# Substitutions in a minibinder against a Bacteroidota HTH cro/C1-type domain-containing protein

Target sequence: MSTNVIKKNKTKQIRLDICSQFSRVCNMDDIDLFKKNLGKRIAQLREERGLTQPNLGALINKDFQSISRIENGHVNASGYILKQIADALKVSMNDLFDFDSTID

Starting binder, 89 residues: QSKAEEFKSFLKGLESVAEKNAGKLDEDAMNTFMNMASKFEKLLAAFEEALKSDEDSEKKKKRLKKLVKKIKSLQKKMVFFIYILLSDQ

Folding the sequences together gives this model.
Amino acid sequence: MSTNVIKKNKTKQIRLDICSQFSRVCNMDDIDLFKKNLGKRIAQLREERGLTQPNLGALINKDFQSISRIENGHVNASGYILKQIADALKVSMNDLFDFDSTID
Amino acid sequence: QSKAEEFKSFLKGLESVAEKNAGKLDEDAMNTFMNMASKFEKLLAAFEEALKSDEDSEKKKKRLKKLVKKIKSLQKKMVFFIYILLSDQ
Repeated sequence: MSTNVIKKNKTKQIRLDICSQFSRVCNMDDIDLFKKNLGKRIAQLREERGLTQPNLGALINKDFQSISRIENGHVNASGYILKQIADALKVSMNDLFDFDSTID
Repeated sequence: QSKAEEFKSFLKGLESVAEKNAGKLDEDAMNTFMNMASKFEKLLAAFEEALKSDEDSEKKKKRLKKLVKKIKSLQKKMVFFIYILLSDQ
């Protein structure tokens, strides 16, 4: 089995373990809400810097549709992609995740 | 097990996951997690202080309810942070 497949299976197992261990604290509806809030934060930070979605996409070698899907909360952005976005926007992970976490 | 003990157990459990997977988290990501953990500890300390308080029963209930809501919201954000940063590479 190739190194890439092995890494992918390990990442999937870690995610399943997190979901299993913490499911009573954070369910999939919560995950979906936070994906949307993270996406809104990315859009806010991008717009504050005068960047379009194609501009941000170019900075991280992604098309604008990929940026649009992330900003609308439609996909799980990988940790690697989120790091690239933070670097392109010149913010820390702390700044990137600085969004309202209150759920009513 | 008291609610305070449940919150402490949650934090220790999630910190263990972060430590086990520290190689997948760069310095910025680990610092961000530790800032959230620090905020969680401060909220938990405020919750424990409120439990011991002599204040009016209705004021105490409202304060405890607000603190629990804040703690639970932060729990979810911390789980989401670890989930998303470790889910795909």

The site on the target was mostly helical, with hydrophobic residues such as I18, F22, I31, F34 and F97 alongside charged R15, D30 and K83. Binder helix 1 lay against target F22, helix 2 met target M93 and N94, and helix 3 covered much of the remaining site. All structures and binding changes were computed, not measured at the bench.

## Helix 3 and its neighbors

The first variant combined L14I and I84M. Binder L14 had touched target F22, and I84 had rested against target N76, A77, L82 and F97. Following these substitutions, predicted binding was stronger, and the variant became the running best. Binder I14 kept its partner, while M84 traded target F97 for K35. Flexible methionine may have fitted better, but neither substitution was tested alone.

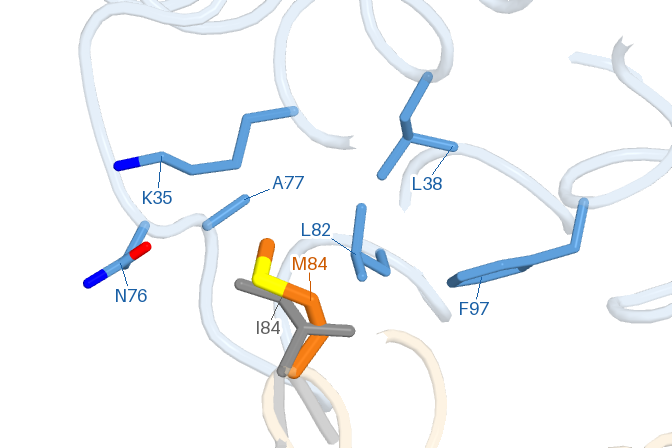
I84M near target K35, N76, L82 and F97, with the old side chain gray, the new one orange and target residues blue. In every panel, a dashed line is a polar contact in that particular model; only those that persist from model to model count as bonds in the text.

F80S removed a ring that had contacted target I31, F34, K35, L38, F97 and F99. Honestly, the mutant looked like an improvement in the prediction, and it was carried forward. Serine touched only target I31 and F34, while binder S73 gained a hydrogen bond to target T102. The ring may have crowded the interface despite its many contacts.

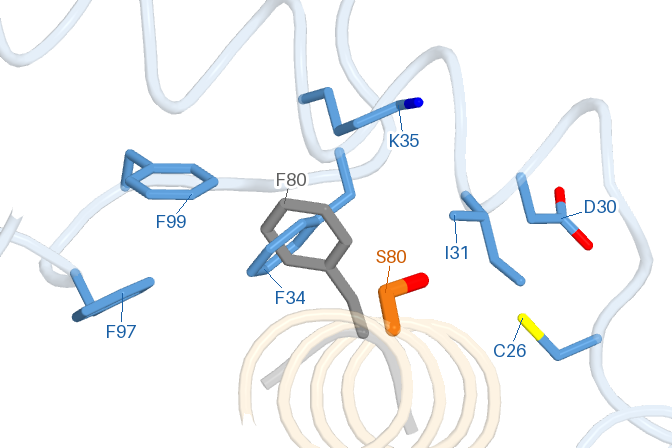
F80S beside target I31, F34, K35 and F97.

Y83R replaced a tyrosine lying among target R15, I18, C19, M28 and I31. Against the target, this variant was predicted to be about as good as the running best, which stayed unchanged. Arginine still reached target R15, C19 and I31. Its aliphatic stem perhaps supplied enough packing, despite the like charge of target R15.

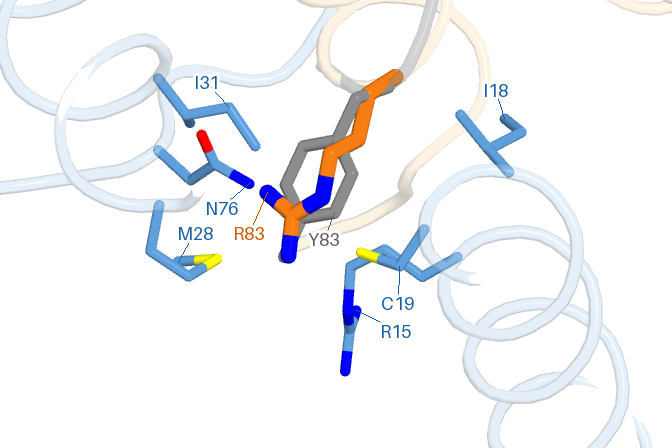
Y83R among target R15, I18, C19 and I31.

K77N shortened a lysine that touched target F34 and S101 and hydrogen-bonded to the target backbone at F97 and F99. Following K77N, modelled binding was about as strong as before, and lysine stayed. Asparagine kept all of these except the bond to F97, which therefore seemed dispensable.

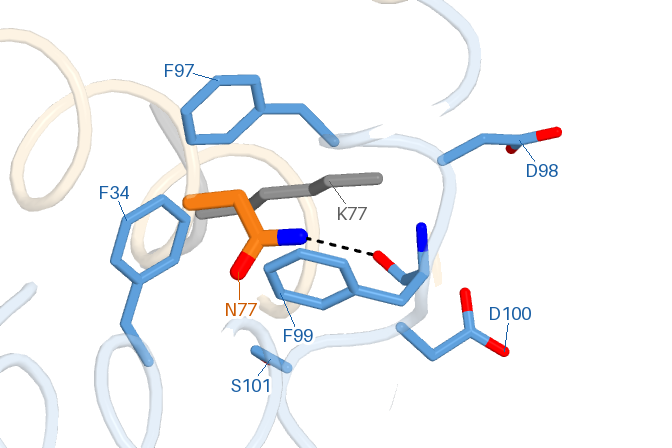
K77N near target F34, F97, F99 and S101.

## Helix 2 and the interface margins

G13D, T32V and D88S came together. Binder G13 had grazed target Q21 and F22, T32 had touched target F97 and hydrogen-bonded to the backbone of N94, and D88 had met target S78. The computed result looked like an improvement, and all three entered the running best. D13 leaned on target F22, V32 on target M93, N94 and F97, and S88 on target N76 and S78. Valine plausibly suited its largely nonpolar neighbors, though the credit could not be divided.

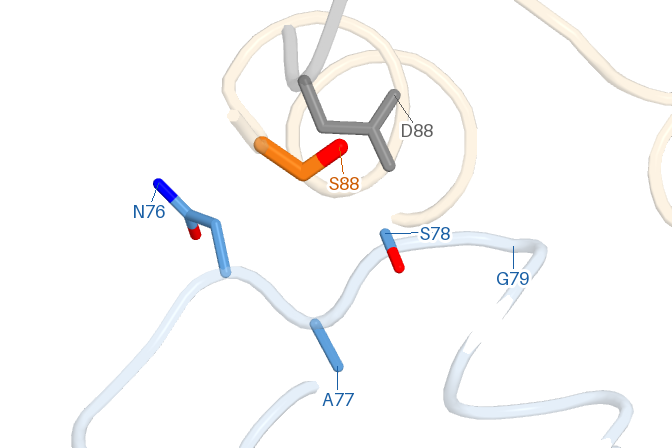
D88S beside target N76, A77, S78 and G79.

K70Y changed a lysine with no lasting target contact. As a binder, the variant was predicted to match the running best, and it was set aside. Tyrosine found no stable partner either, probably being too far from the site.

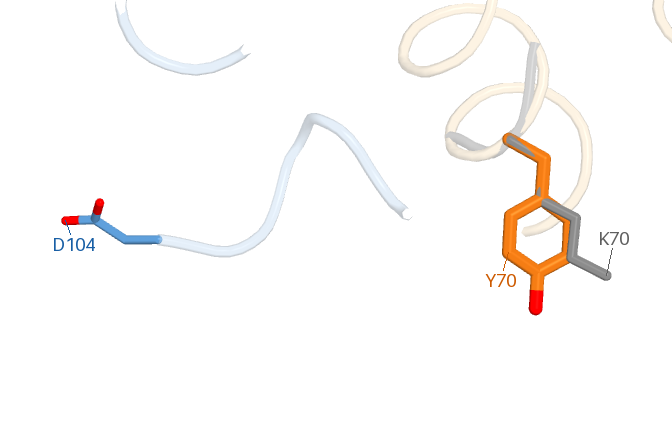
K70Y with target D104.

V32F, N35R and L85M were combined. Binder V32 had contacted target M93, N94 and F97, N35 had met target N94, and L85 had skimmed target A77, S78, G79 and L82. With these substitutions, predicted binding was weaker, and none was kept. F32 retained valine's partners, R35 scarcely reached target N94, and M85 pressed on target S78 and G79. Added bulk may have hindered seating, though no single cause was isolated.

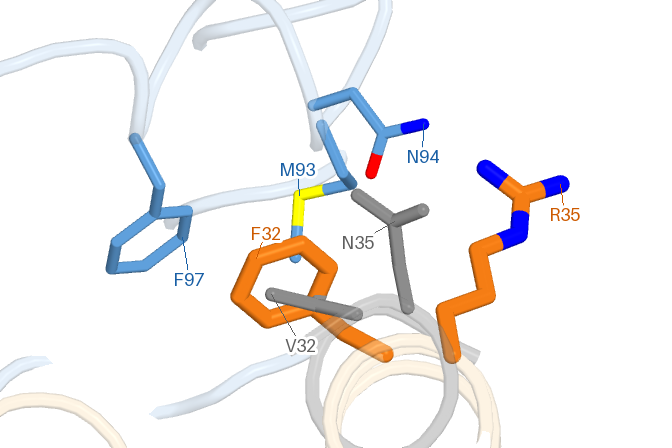
V32F and N35R near target M93, N94 and F97.

D26I replaced a loop aspartate that only brushed target G79 and Y80. In the model, this mutant looked like a wash and was dropped. Isoleucine met target G79 and K83, and binder D28 formed a salt bridge with that lysine. These contacts were perhaps too peripheral to matter.

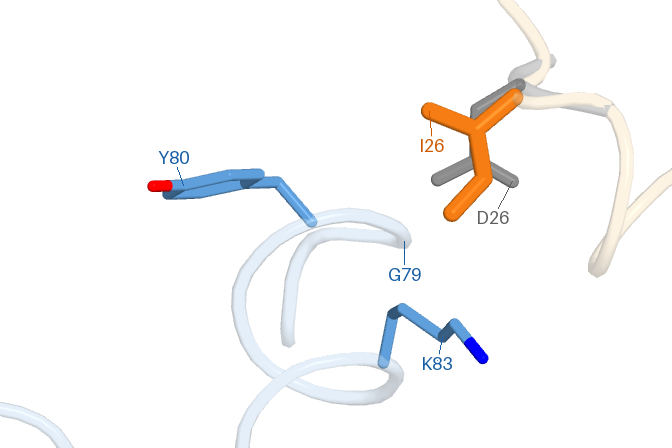
D26I beside target G79, Y80 and K83.

N35Y enlarged the helix 2 residue resting on target N94. Toward the target, the variant was expected to do as well as the running best, and asparagine remained. Tyrosine touched the same residue, so its ring apparently found nothing more to cover.

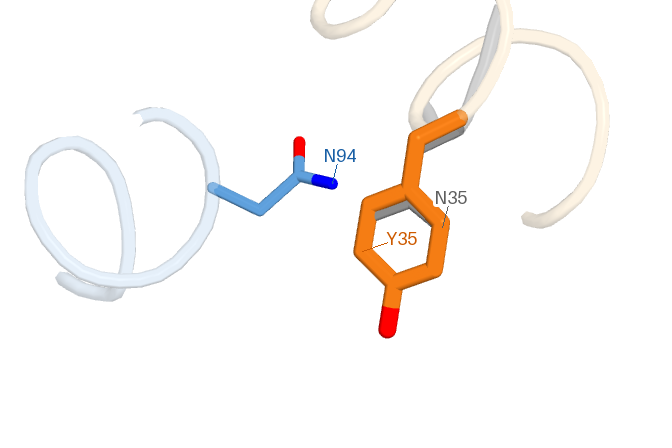
N35Y next to target N94.

## Around target F22, F34 and G79

F10V, K70Q and K77R were made together. Binder F10 had covered target F22 and V25, K70 had no regular partner, and K77 had engaged target F34 and the backbone of F97 and F99. Following these changes, predicted binding was far weaker, and the variant was discarded. V10 lost target F22, R77 kept a backbone bond to target F97, and binder K76 lost its salt bridge to target D30. Since positions 70 and 77 had tolerated other substitutions, the missing ring was the likeliest cause, though unproven.

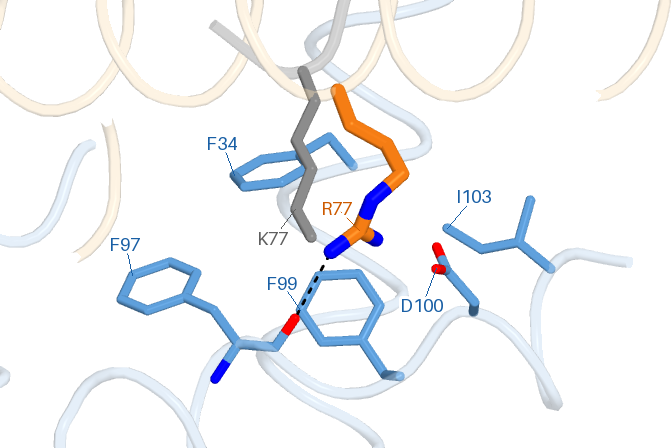
K77R near target F34, F97, F99 and D100.

A29R, L85F and L86M followed. Binder A29 had grazed target M93, L85 had sat lightly near target G79 and L82, and L86 had touched target I14 and I18. Frankly, the prediction looked like a step backward, and the running best stood. R29 reached target G79, F85 lay on target G79, L82 and F97, and M86 kept leucine's partners. Binder M84 lost target F97, hinting that the new ring competed for space.

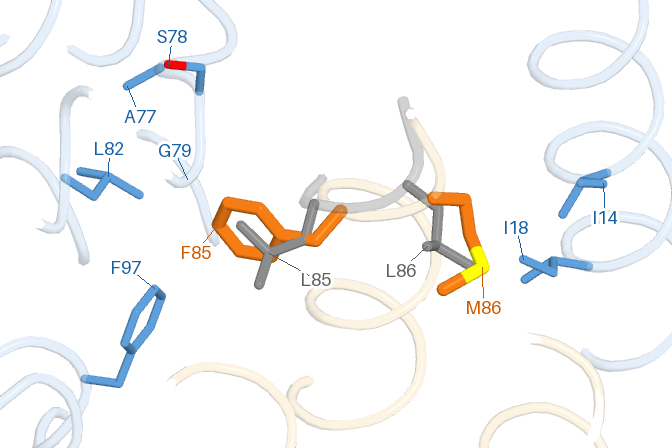
L85F and L86M with target I14, I18, G79, L82 and F97.

I82V trimmed a helix 3 side chain that hardly reached target I18. The variant was computed to be as good a binder as the running best and was not adopted. Valine's contact was equally faint, suggesting that the lost methyl group had contributed little.

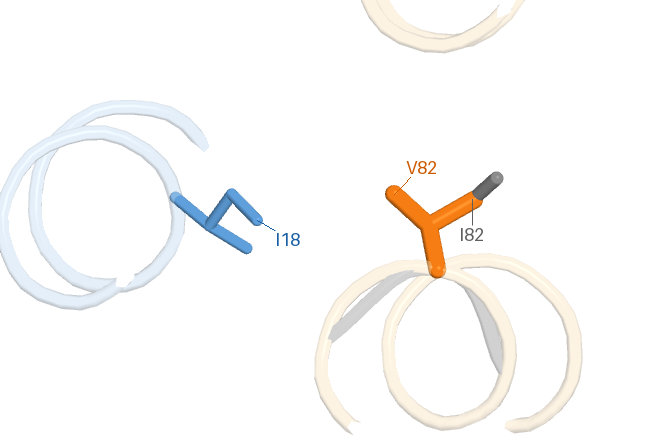
I82V near target I18.

D28S and S87R were paired. Binder D28 had contacted target K83 and M93, and S87 had contacted target R15 and N76. After both substitutions, expected binding was about unchanged, and neither was retained. Both positions kept their partners. R87 approached the positive charge of target R15, a repulsion that solvent may have softened.

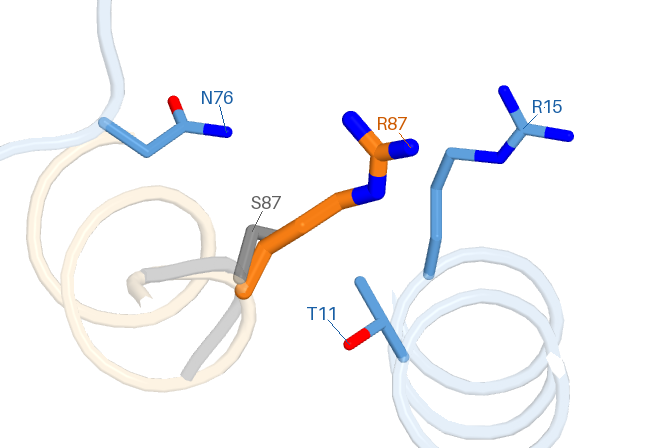
S87R beside target T11, R15 and N76.

K77W put a large ring where lysine had met target F34 and the backbone of F97 and F99. This mutant looked like a wash computationally, so lysine stayed. Tryptophan lay against target F34, F97 and S101 and bonded to the backbone of F99. Every residue tried here kept a backbone hydrogen bond, which may explain the tolerance.

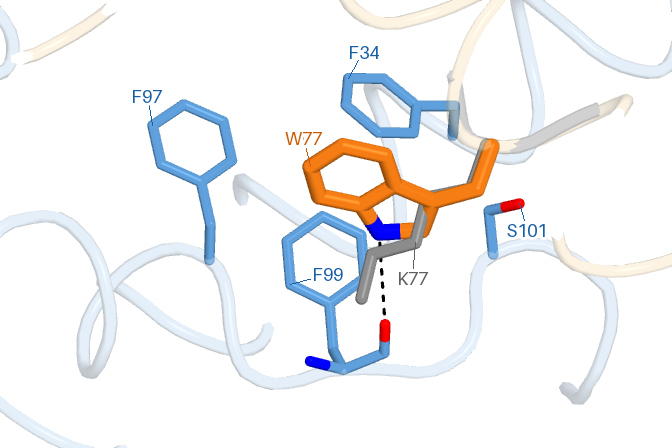
K77W among target F34, F97, F99 and S101.

D26L, K70N and S80I were introduced together. Binder D26 had brushed target G79 and Y80, K70 had no persistent contact, and S80 had sat against target I31 and F34. Following these substitutions, modelled binding was much weaker, and all were dropped. L26 and N70 held no stable contacts, while I80 met target C26, D30 and F34. The binder shifted, and its F10 and D13 left target F22. Crowding at position 80 would agree with the F80S result, although S80I was not tested alone.

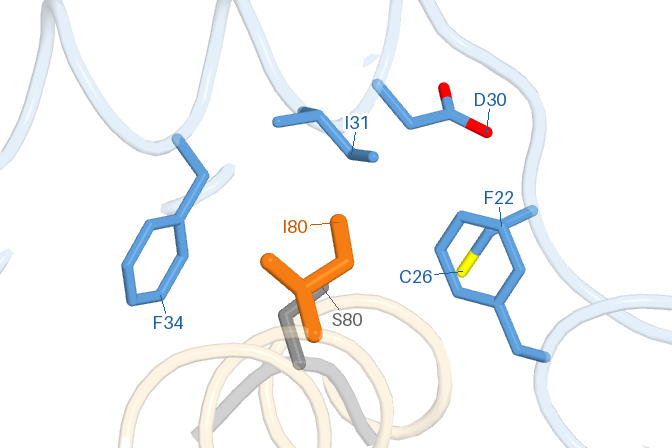
S80I near target C26, D30, I31 and F34.

## Flanking positions on the three helices

D13L replaced the helix 1 aspartate lying on target F22. Honestly, the predicted effect looked like a wash, and aspartate remained. Leucine touched the same ring, suggesting that the negative charge was not essential.

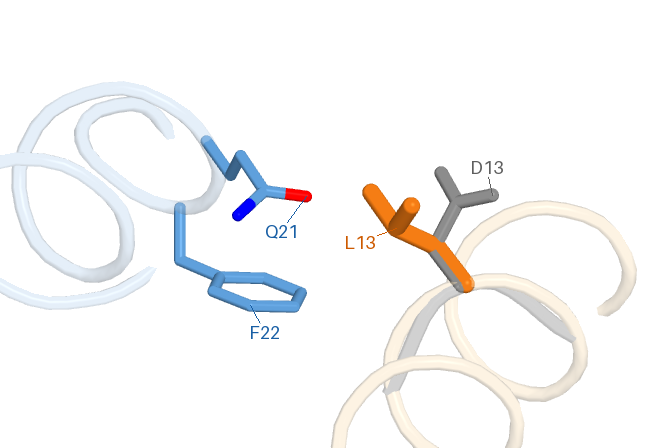
D13L beside target Q21 and F22.

F47Y altered a helix 2 residue with no sustained target contact. In predicted binding, the variant was level with the running best and was not kept. The added hydroxyl was presumably too remote to affect the interface.

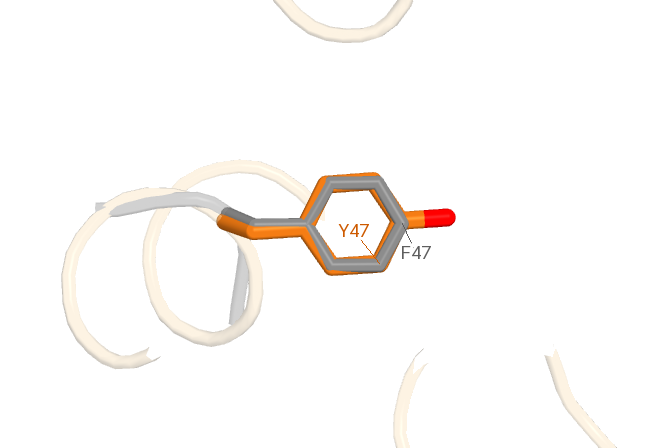
F47Y, with no target residue close enough to be drawn.

L85F, now alone, replaced the leucine that skimmed target A77, S78, G79 and L82. Following L85F, computed binding was weaker, and leucine stayed. The ring contacted target G79, L82, M93 and F97, but binder S87 lost target N76 and S88 lost target S78. Bulk here may have displaced the end of helix 3, consistent with both earlier variants that changed position 85.

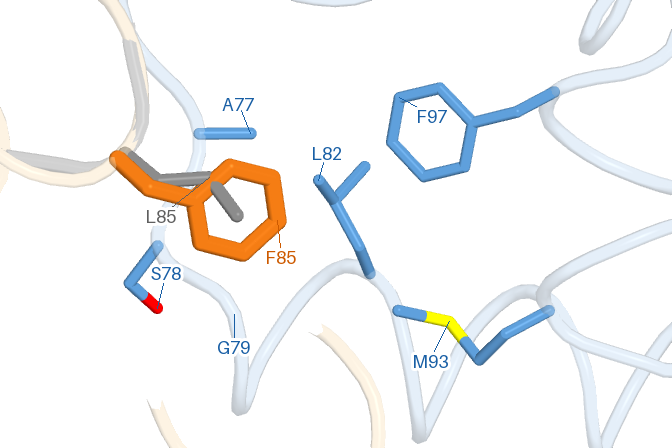
L85F among target G79, L82, M93 and F97.

## The whole interface

The best design overall carried G13D, L14I, T32V, F80S, I84M and D88S. It was predicted to bind far better than the start, with a confidently modelled interface.

Final sequence: QSKAEEFKSFLKDIESVAEKNAGKLDEDAMNVFMNMASKFEKLLAAFEEALKSDEDSEKKKKRLKKLVKKIKSLQKKMVSFIYMLLSSQ

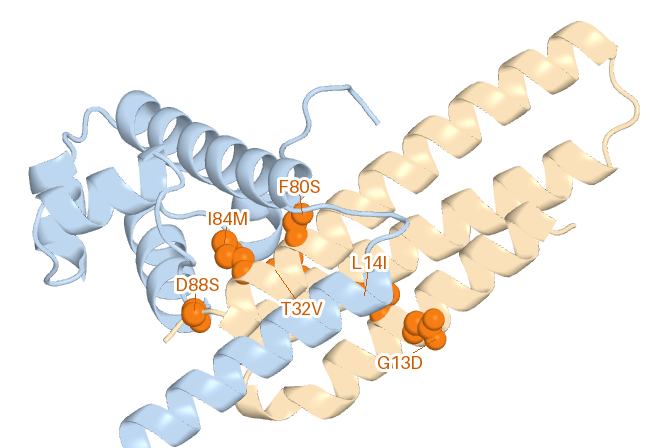
The final complex, with the target pale blue, the binder pale orange and side chains that differ from the start as orange spheres.

The predictions favored a largely hydrophobic interface. Binder F10, I14, V17 and V79 surrounded target F22, with the ring at position 10 probably important. Binder F81 and M84 covered target F34 and F97, V32 met target M93 and F97, and Y83 spanned target R15, I18 and I31, although arginine was tolerated there. Polar support came from binder K76 pairing with target D30, a hydrogen-bond donor at position 77, and S87 and S88 near target N76.

The models also favored a small residue at binder position 80 and leucine over phenylalanine at 85. Added bulk at those positions and a smaller side chain at 10 looked best avoided, while single substitutions at 13, 26, 35, 47, 70 and 82 made little predicted difference. Side chains that fitted the available space appeared to matter more than extra contacts.